# A helical minibinder at a tyrosine site on NEURL4

A loop tyrosine stands out in this site on human Neuralized-like protein 4 (NEURL4), offering a ring to pack against and a hydroxyl for hydrogen bonds. An 83-residue minibinder was modelled against it and then altered trial by trial. No experiment stands behind the structures or outcomes described here; all are predictions.

Target sequence: TLEFLENHGKNILLSNGNRTATRVASYNQGIVVINQPLVPQLLVQVRIDFLNRQWTSSLVLGVITCAPERLNFPASACALKRAAWLLRGRGVFHNGLKICEKFGPNLDTCPEGTILGLRLDSSGGLHLHVNGVDQGVAVPDVPQPCHALVDLYGQCEQVTIVNP

Starting binder: SKEDLAKKLIELYKKALELVEKGASEEEIRKLLEEVVKIAEELGDEYLIDFAKLALELFEDGDLEQLRYYIELALEYAEELLE

The predicted pose of the binder on its target:
Amino acid sequence: TLEFLENHGKNILLSNGNRTATRVASYNQGIVVINQPLVPQLLVQVRIDFLNRQWTSSLVLGVITCAPERLNFPASACALKRAAWLLRGRGVFHNGLKICEKFGPNLDTCPEGTILGLRLDSSGGLHLHVNGVDQGVAVPDVPQPCHALVDLYGQCEQVTIVNP
Amino acid sequence: SKEDLAKKLIELYKKALELVEKGASEEEIRKLLEEVVKIAEELGDEYLIDFAKLALELFEDGDLEQLRYYIELALEYAEELLE
Repeated sequence: TLEFLENHGKNILLSNGNRTATRVASYNQGIVVINQPLVPQLLVQVRIDFLNRQWTSSLVLGVITCAPERLNFPASACALKRAAWLLRGRGVFHNGLKICEKFGPNLDTCPEGTILGLRLDSSGGLHLHVNGVDQGVAVPDVPQPCHALVDLYGQCEQVTIVNP
Repeated sequence: SKEDLAKKLIELYKKALELVEKGASEEEIRKLLEEVVKIAEELGDEYLIDFAKLALELFEDGDLEQLRYYIELALEYAEELLE
């Protein structure tokens, strides 16, 4: 079954059979990774459970291609260079570059209860789903193997893995 | 104003790149990066704060190549905020 890896950001507490991640301090150190690599038939979904509106930025979604079990996570996903493709705010980012100015919804405004999903298509394209609706290809050719990543950043203090 | 603070932050980052490139004293660069952290915290933007703290951390570790890289990312982000 899908779970968050035990290797995660320093401010994360896992619960609910490692299916719920909570950031228990500060605004960062909240990176979590899904335990199984993405494959075309796998839709990884997380629900935003709790937001703290004190902050202005919110969660980051994405994928990483390096081995997540031994990764020394940085304070935020923005420091993951070549290993990561990230959906942040309204943009898509890789290696510090905004490779798409506007894709899907603005993640900084997603309310509690939003279900966000990631899957690969058969061509290696990364798709974002929002509340069950496919938003299209965010990244056209992601190297495999890769794992889904969530950074419980800023506003986002809790997410739970949910089944499709 | 927050706009004035953001412009000062950008100016300080650009100065930091110049000082690193010409090999200025560690004390001078550290003081400048510490001021960047203070301004970022006053602005209250999470990414500005993270970039500023990362820059100081990389400088203290002596990783000047990574420091330059992340200052450039911070500048890009800060300039987008002013748009």

The starting binder met the target through helix 3, where Glu46, Tyr47 and Asp50 all touched that tyrosine, Tyr153. Binder Tyr47 also lay against target Ser57 and Arg88, while binder Ile49 and Asp50 rested on target Tyr27.

## Trial 1. Leu58Glu, Glu65Asp and Gln66Leu

Leu58Glu in helix 3 was combined with Glu65Asp and Gln66Leu in helix 4. None of the original residues touched the target consistently. After these replacements, the binder showed a predicted loss in affinity relative to the starting design.

The variant could not be placed on the target with confidence, so no contacts explained the loss. It was set aside.

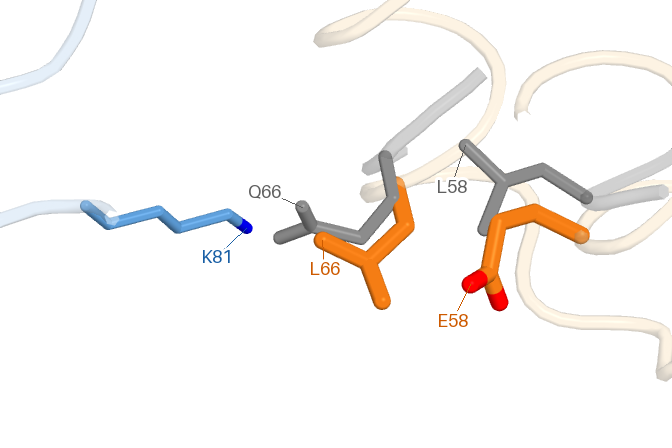
Gln66Leu and Leu58Glu with target Lys81, showing old side chains in gray, new ones in orange and the target residue in blue. The close-ups each come from a single predicted structure, whose polar contacts are dashed; the text follows the consensus of the predictions, so the two can differ.

## Trial 2. Leu58Trp, Glu65Asp and Gln66Glu

The same three positions, which lacked steady partners, next received Leu58Trp, Glu65Asp and Gln66Glu. In their presence, predicted binding was probably diminished.

Again no reliable complex emerged, and the effect of the bulky tryptophan could not be separated from that of the acids. The starting design was retained.

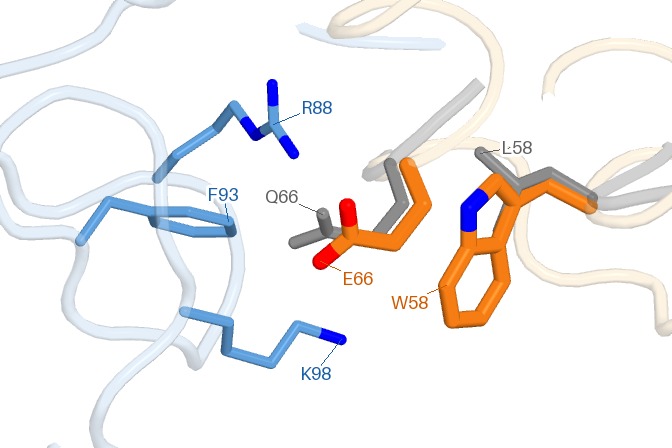
Gln66Glu and Leu58Trp with target Arg88, Phe93 and Lys98, the earlier binder overlaid on the new pose.

## Trial 3. Glu46Leu

Glu46Leu replaced a helix 3 glutamate that lay against target Tyr27, Trp55, Ser57 and Tyr153 and hydrogen-bonded to the backbone of Thr56 and Ser57. The computed consequence was that binding improved, making this the best design so far.

Leucine gave up the side-chain hydrogen bonds but kept all three aromatic neighbours and the backbone bond to target Tyr153. A hydrocarbon probably suited these rings better than a carboxylate, which is costly to withdraw from water. The gain came even though binder Glu80 now sat near the like charge of target Glu101.

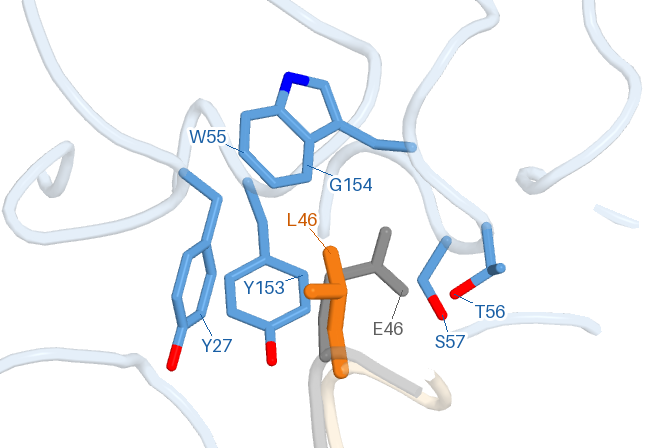
Glu46Leu among target Tyr27, Trp55, Thr56, Ser57 and Tyr153.

## Trial 4. Leu46Glu and Leu58Glu

Leu46Glu removed the leucine from the target's three rings, and Leu58Glu changed a residue with no regular partner. The pair probably weakened modelled binding, and both leucines stayed.

Glu46 recovered its bonds to the backbone of target Thr56 and Ser57. Elsewhere, binder Leu54 and Tyr69 gained contacts while Tyr70 and Leu73 lost theirs. The result fitted a preference for leucine at position 46, although Glu58, which found no steady partner, may have contributed.

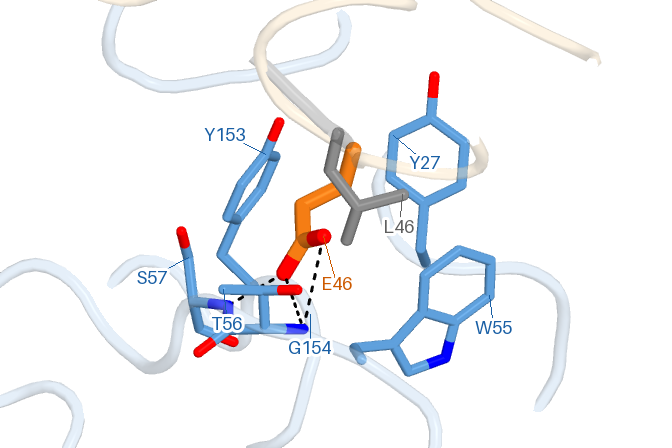
Leu46Glu among target Tyr27, Trp55, Thr56, Ser57, Tyr153 and Gly154.

## Trial 5. Val36Ile, Glu42Lys and Glu72Lys

Val36Ile and Glu42Lys in helix 2 accompanied Glu72Lys in helix 4, all at positions without lasting target contact. Afterwards, computed affinity fell below that of the best design so far, and the replacements were dropped.

None of the new side chains engaged the target, though binder Phe51 now met target Cys78, and binder Gln66 and Tyr69 leaned on target Lys81. These added contacts did not account for the loss.

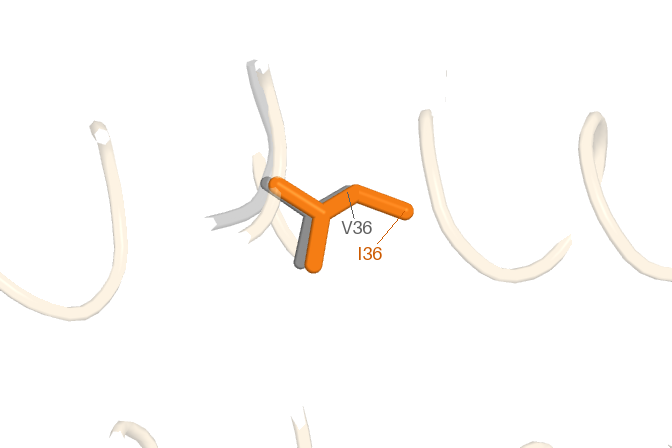
Val36Ile, with no target residue near enough to be drawn.

## Trial 6. Leu46Ser and Tyr47Asp

Leu46Ser and Tyr47Asp altered neighbours in helix 3. The leucine had touched target Tyr27, Trp55 and Tyr153, and the tyrosine Ser57, Cys78, Arg88 and Tyr153. With both replacements present, predicted binding appeared greatly diminished, and neither was kept.

The binder no longer had a well-defined position. Small polar side chains presumably could not cover the surface that the larger ones had buried, though the share of each replacement was unknown.

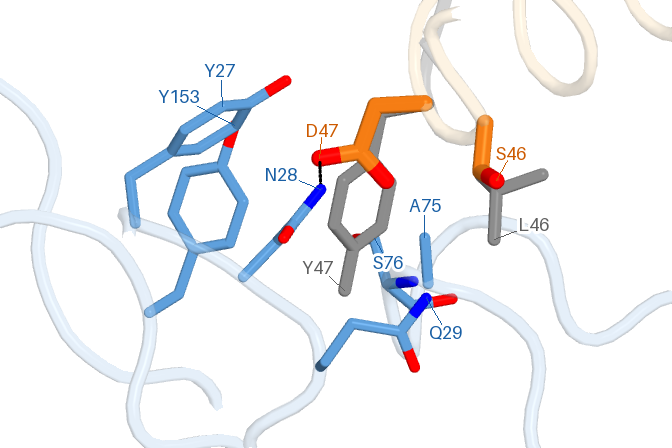
Tyr47Asp and Leu46Ser with target Tyr27, Asn28, Ser76 and Tyr153, the earlier binder overlaid on the new pose.

## Trial 7. Phe51Tyr, Leu58Glu and Gln66Asp

Phe51Tyr and Leu58Glu in helix 3 came with Gln66Asp in helix 4. In the best design so far, Phe51 grazed target Cys78, Leu58 had no stable contact, and Gln66 hydrogen-bonded to target Lys81. The predicted consequence was a large improvement in binding, and all three were carried forward.

Tyr51 settled against target Cys78 and hydrogen-bonded to Arg88, while Glu58 and Asp66 both formed salt bridges with target Lys81. Binder Leu54 reached target Ala79 as binder Leu73 left target Gly96. The new hydroxyl and charge pairs plausibly helped, but no replacement was isolated, and Glu58 had also appeared in two discarded variants.

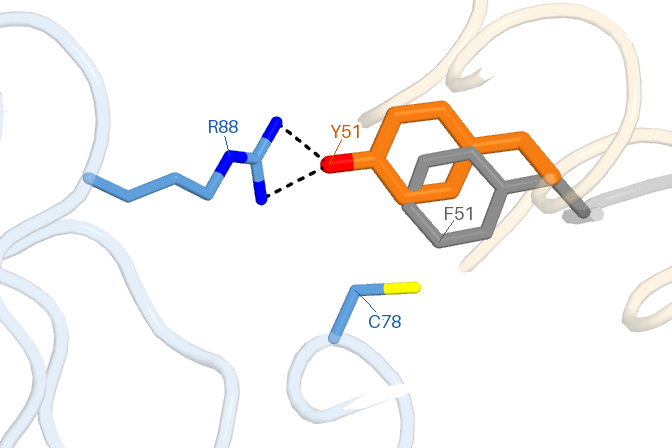
Phe51Tyr with target Cys78 and Arg88.

## Trial 8. Glu65Asp

Glu65Asp shortened a helix 4 acid that had no consistent partner on the target. It left modelled binding about as it was and was not adopted.

The aspartate kept the charge and likewise stayed free, which probably explained the tolerance. Binder Asp50 lost its packing against target Tyr153 at no evident cost.

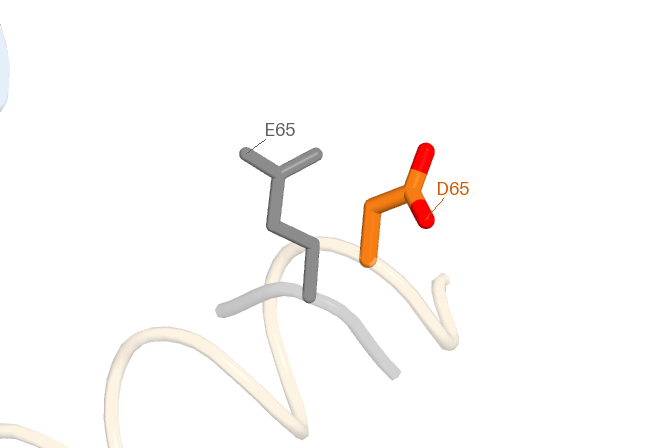
Glu65Asp, with no target residue within drawing distance.

## Trial 9. Glu41Lys, Leu43Ser and Glu72Lys

Glu41Lys and Leu43Ser in helix 2 joined Glu72Lys in helix 4, replacing residues outside the interface. After these changes, predicted affinity was roughly at parity with the best design so far, which remained in place.

Lys72 only brushed target Leu97, and the other two made no steady contact. Lysine at position 72, also present in trial 5, therefore did not always bring a loss.

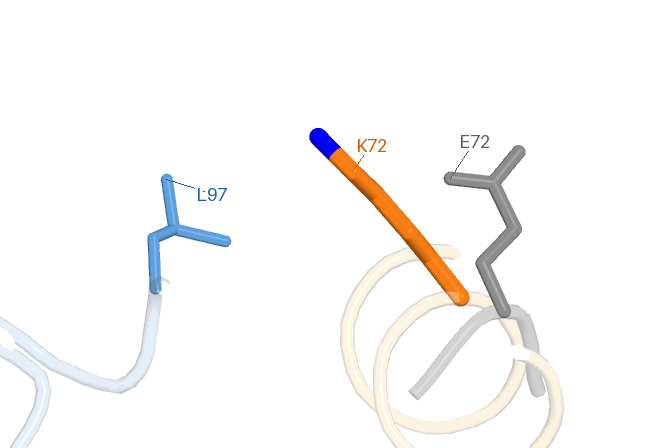
Glu72Lys with target Leu97.

## Trial 10. Glu42Gln

Glu42Gln removed a helix 2 charge that had no lasting contact with the target. In its presence, computed binding appeared essentially unaffected, and the glutamate was kept.

Glutamine found no partner either, suggesting that the target had little need of an acid here.

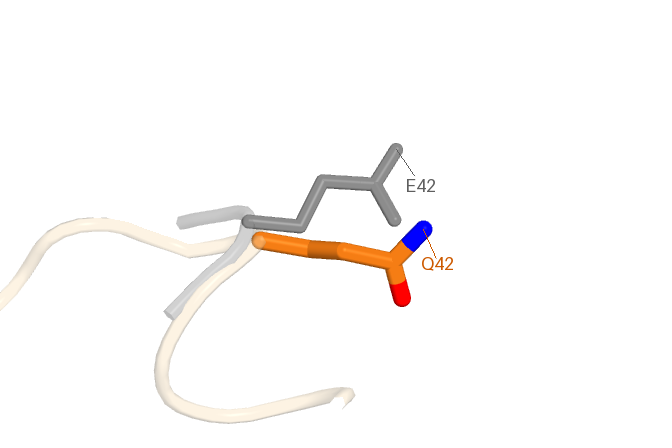
Glu42Gln, with no target residue close enough to show.

## Trial 11. Tyr69Phe

Tyr69Phe took the hydroxyl from a helix 4 ring that rested on target Leu97. As a consequence, predicted binding improved, and the variant became the best design so far.

Phenylalanine lay against both Leu97 and Lys81 of the target. Lysine has a long hydrocarbon stem beneath its charge, and a wholly nonpolar ring probably fitted better between that stem and the leucine.

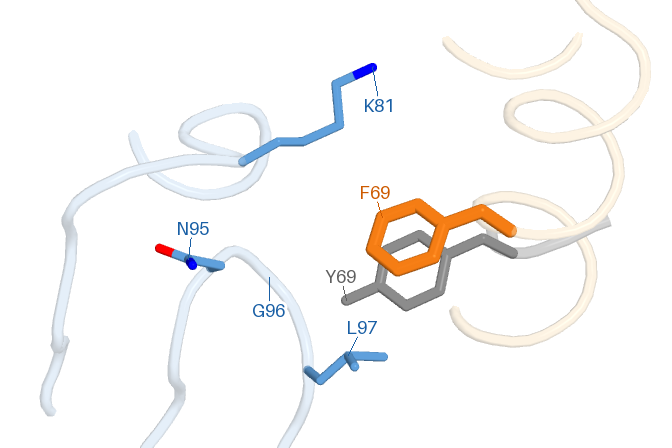
Tyr69Phe with target Lys81, Asn95, Gly96 and Leu97.

## Trial 12. Asp61Arg and Glu65Asp

Asp61Arg in helix 3 and Glu65Asp in helix 4 changed two acids that did not regularly touch the target. Together they left expected binding much as it was, and neither was carried forward.

Both new residues remained outside the interface, which was probably why even a charge reversal mattered little.

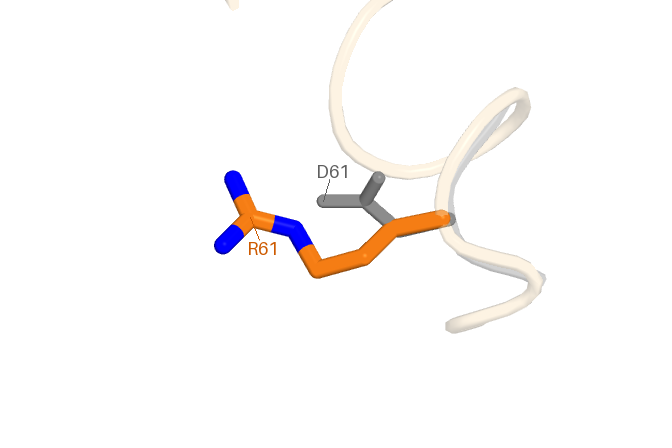
Asp61Arg, with no target residue near enough to appear.

## Trial 13. Asp50Trp

Asp50Trp replaced a helix 3 aspartate that nestled against target Tyr27 and Tyr153 and hydrogen-bonded to both, as well as to Ser76. After this replacement, the binder showed a large predicted loss in affinity, and the aspartate stayed.

No dependable bound arrangement was found. A compact carboxylate can accept several hydrogen bonds at once, whereas the indole could not reproduce that network and was probably too large for the space.

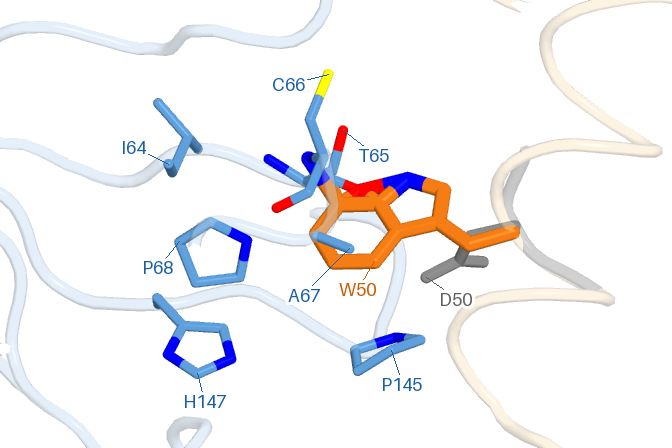
Asp50Trp with target Ile64, Cys66, Pro68, Pro145 and His147, the earlier binder overlaid on the new pose.

## Trial 14. Asp61Arg and Phe69Tyr

Asp61Arg, at a position without steady contact, was paired with Phe69Tyr, at the ring touching target Lys81 and Leu97. In their presence, modelled binding appeared diminished, and both were discarded.

Tyr69 kept target Lys81 and hydrogen-bonded to the backbone of Asn95, but lost Leu97. Arg61 remained unengaged and had been tolerated in trial 12, so the restored hydroxyl was the likelier cause, in agreement with trial 11.

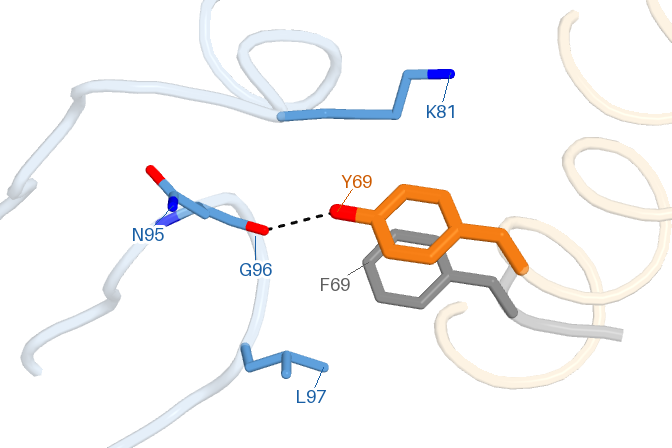
Phe69Tyr with target Lys81, Asn95, Gly96 and Leu97.

## What the target asks of a binder

The best design overall came from trial 11 and carried Glu46Leu, Phe51Tyr, Leu58Glu, Gln66Asp and Tyr69Phe. It was predicted to bind far better than the starting design, through a confidently modelled interface.

Final binder: SKEDLAKKLIELYKKALELVEKGASEEEIRKLLEEVVKIAEELGDLYLIDYAKLALEEFEDGDLEDLRFYIELALEYAEELLE

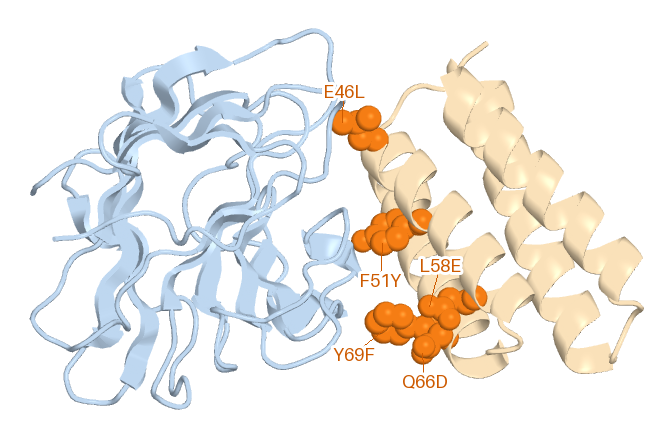
The final complex, with the target in pale blue, the binder in pale orange and side chains that differ from the start as orange spheres.

On binder helix 3, the predictions favored leucine at position 46 against target Tyr27, Trp55 and Tyr153, tyrosine at 47 beside it, and a small hydrogen-bonding acid at 50. Tyrosine at 51, which reached target Cys78 and Arg88, was favored as part of a group with acids at 58 and 66. Of those acids, only Asp66 kept its salt bridge to target Lys81 in the final model.

On helix 4, they favored phenylalanine over tyrosine at 69, against target Lys81 and Leu97. Binder Glu80 paired with target Lys98, but it and binder Glu76 lay near target Glu101, a possible repulsion that went untested.

Replacements confined to positions outside the interface brought no predicted gain. The models argued against bulk at 50, against small polar residues at 46 and 47 together, and against giving up a nonpolar side chain at 46 or 69 for the sake of a hydrogen bond.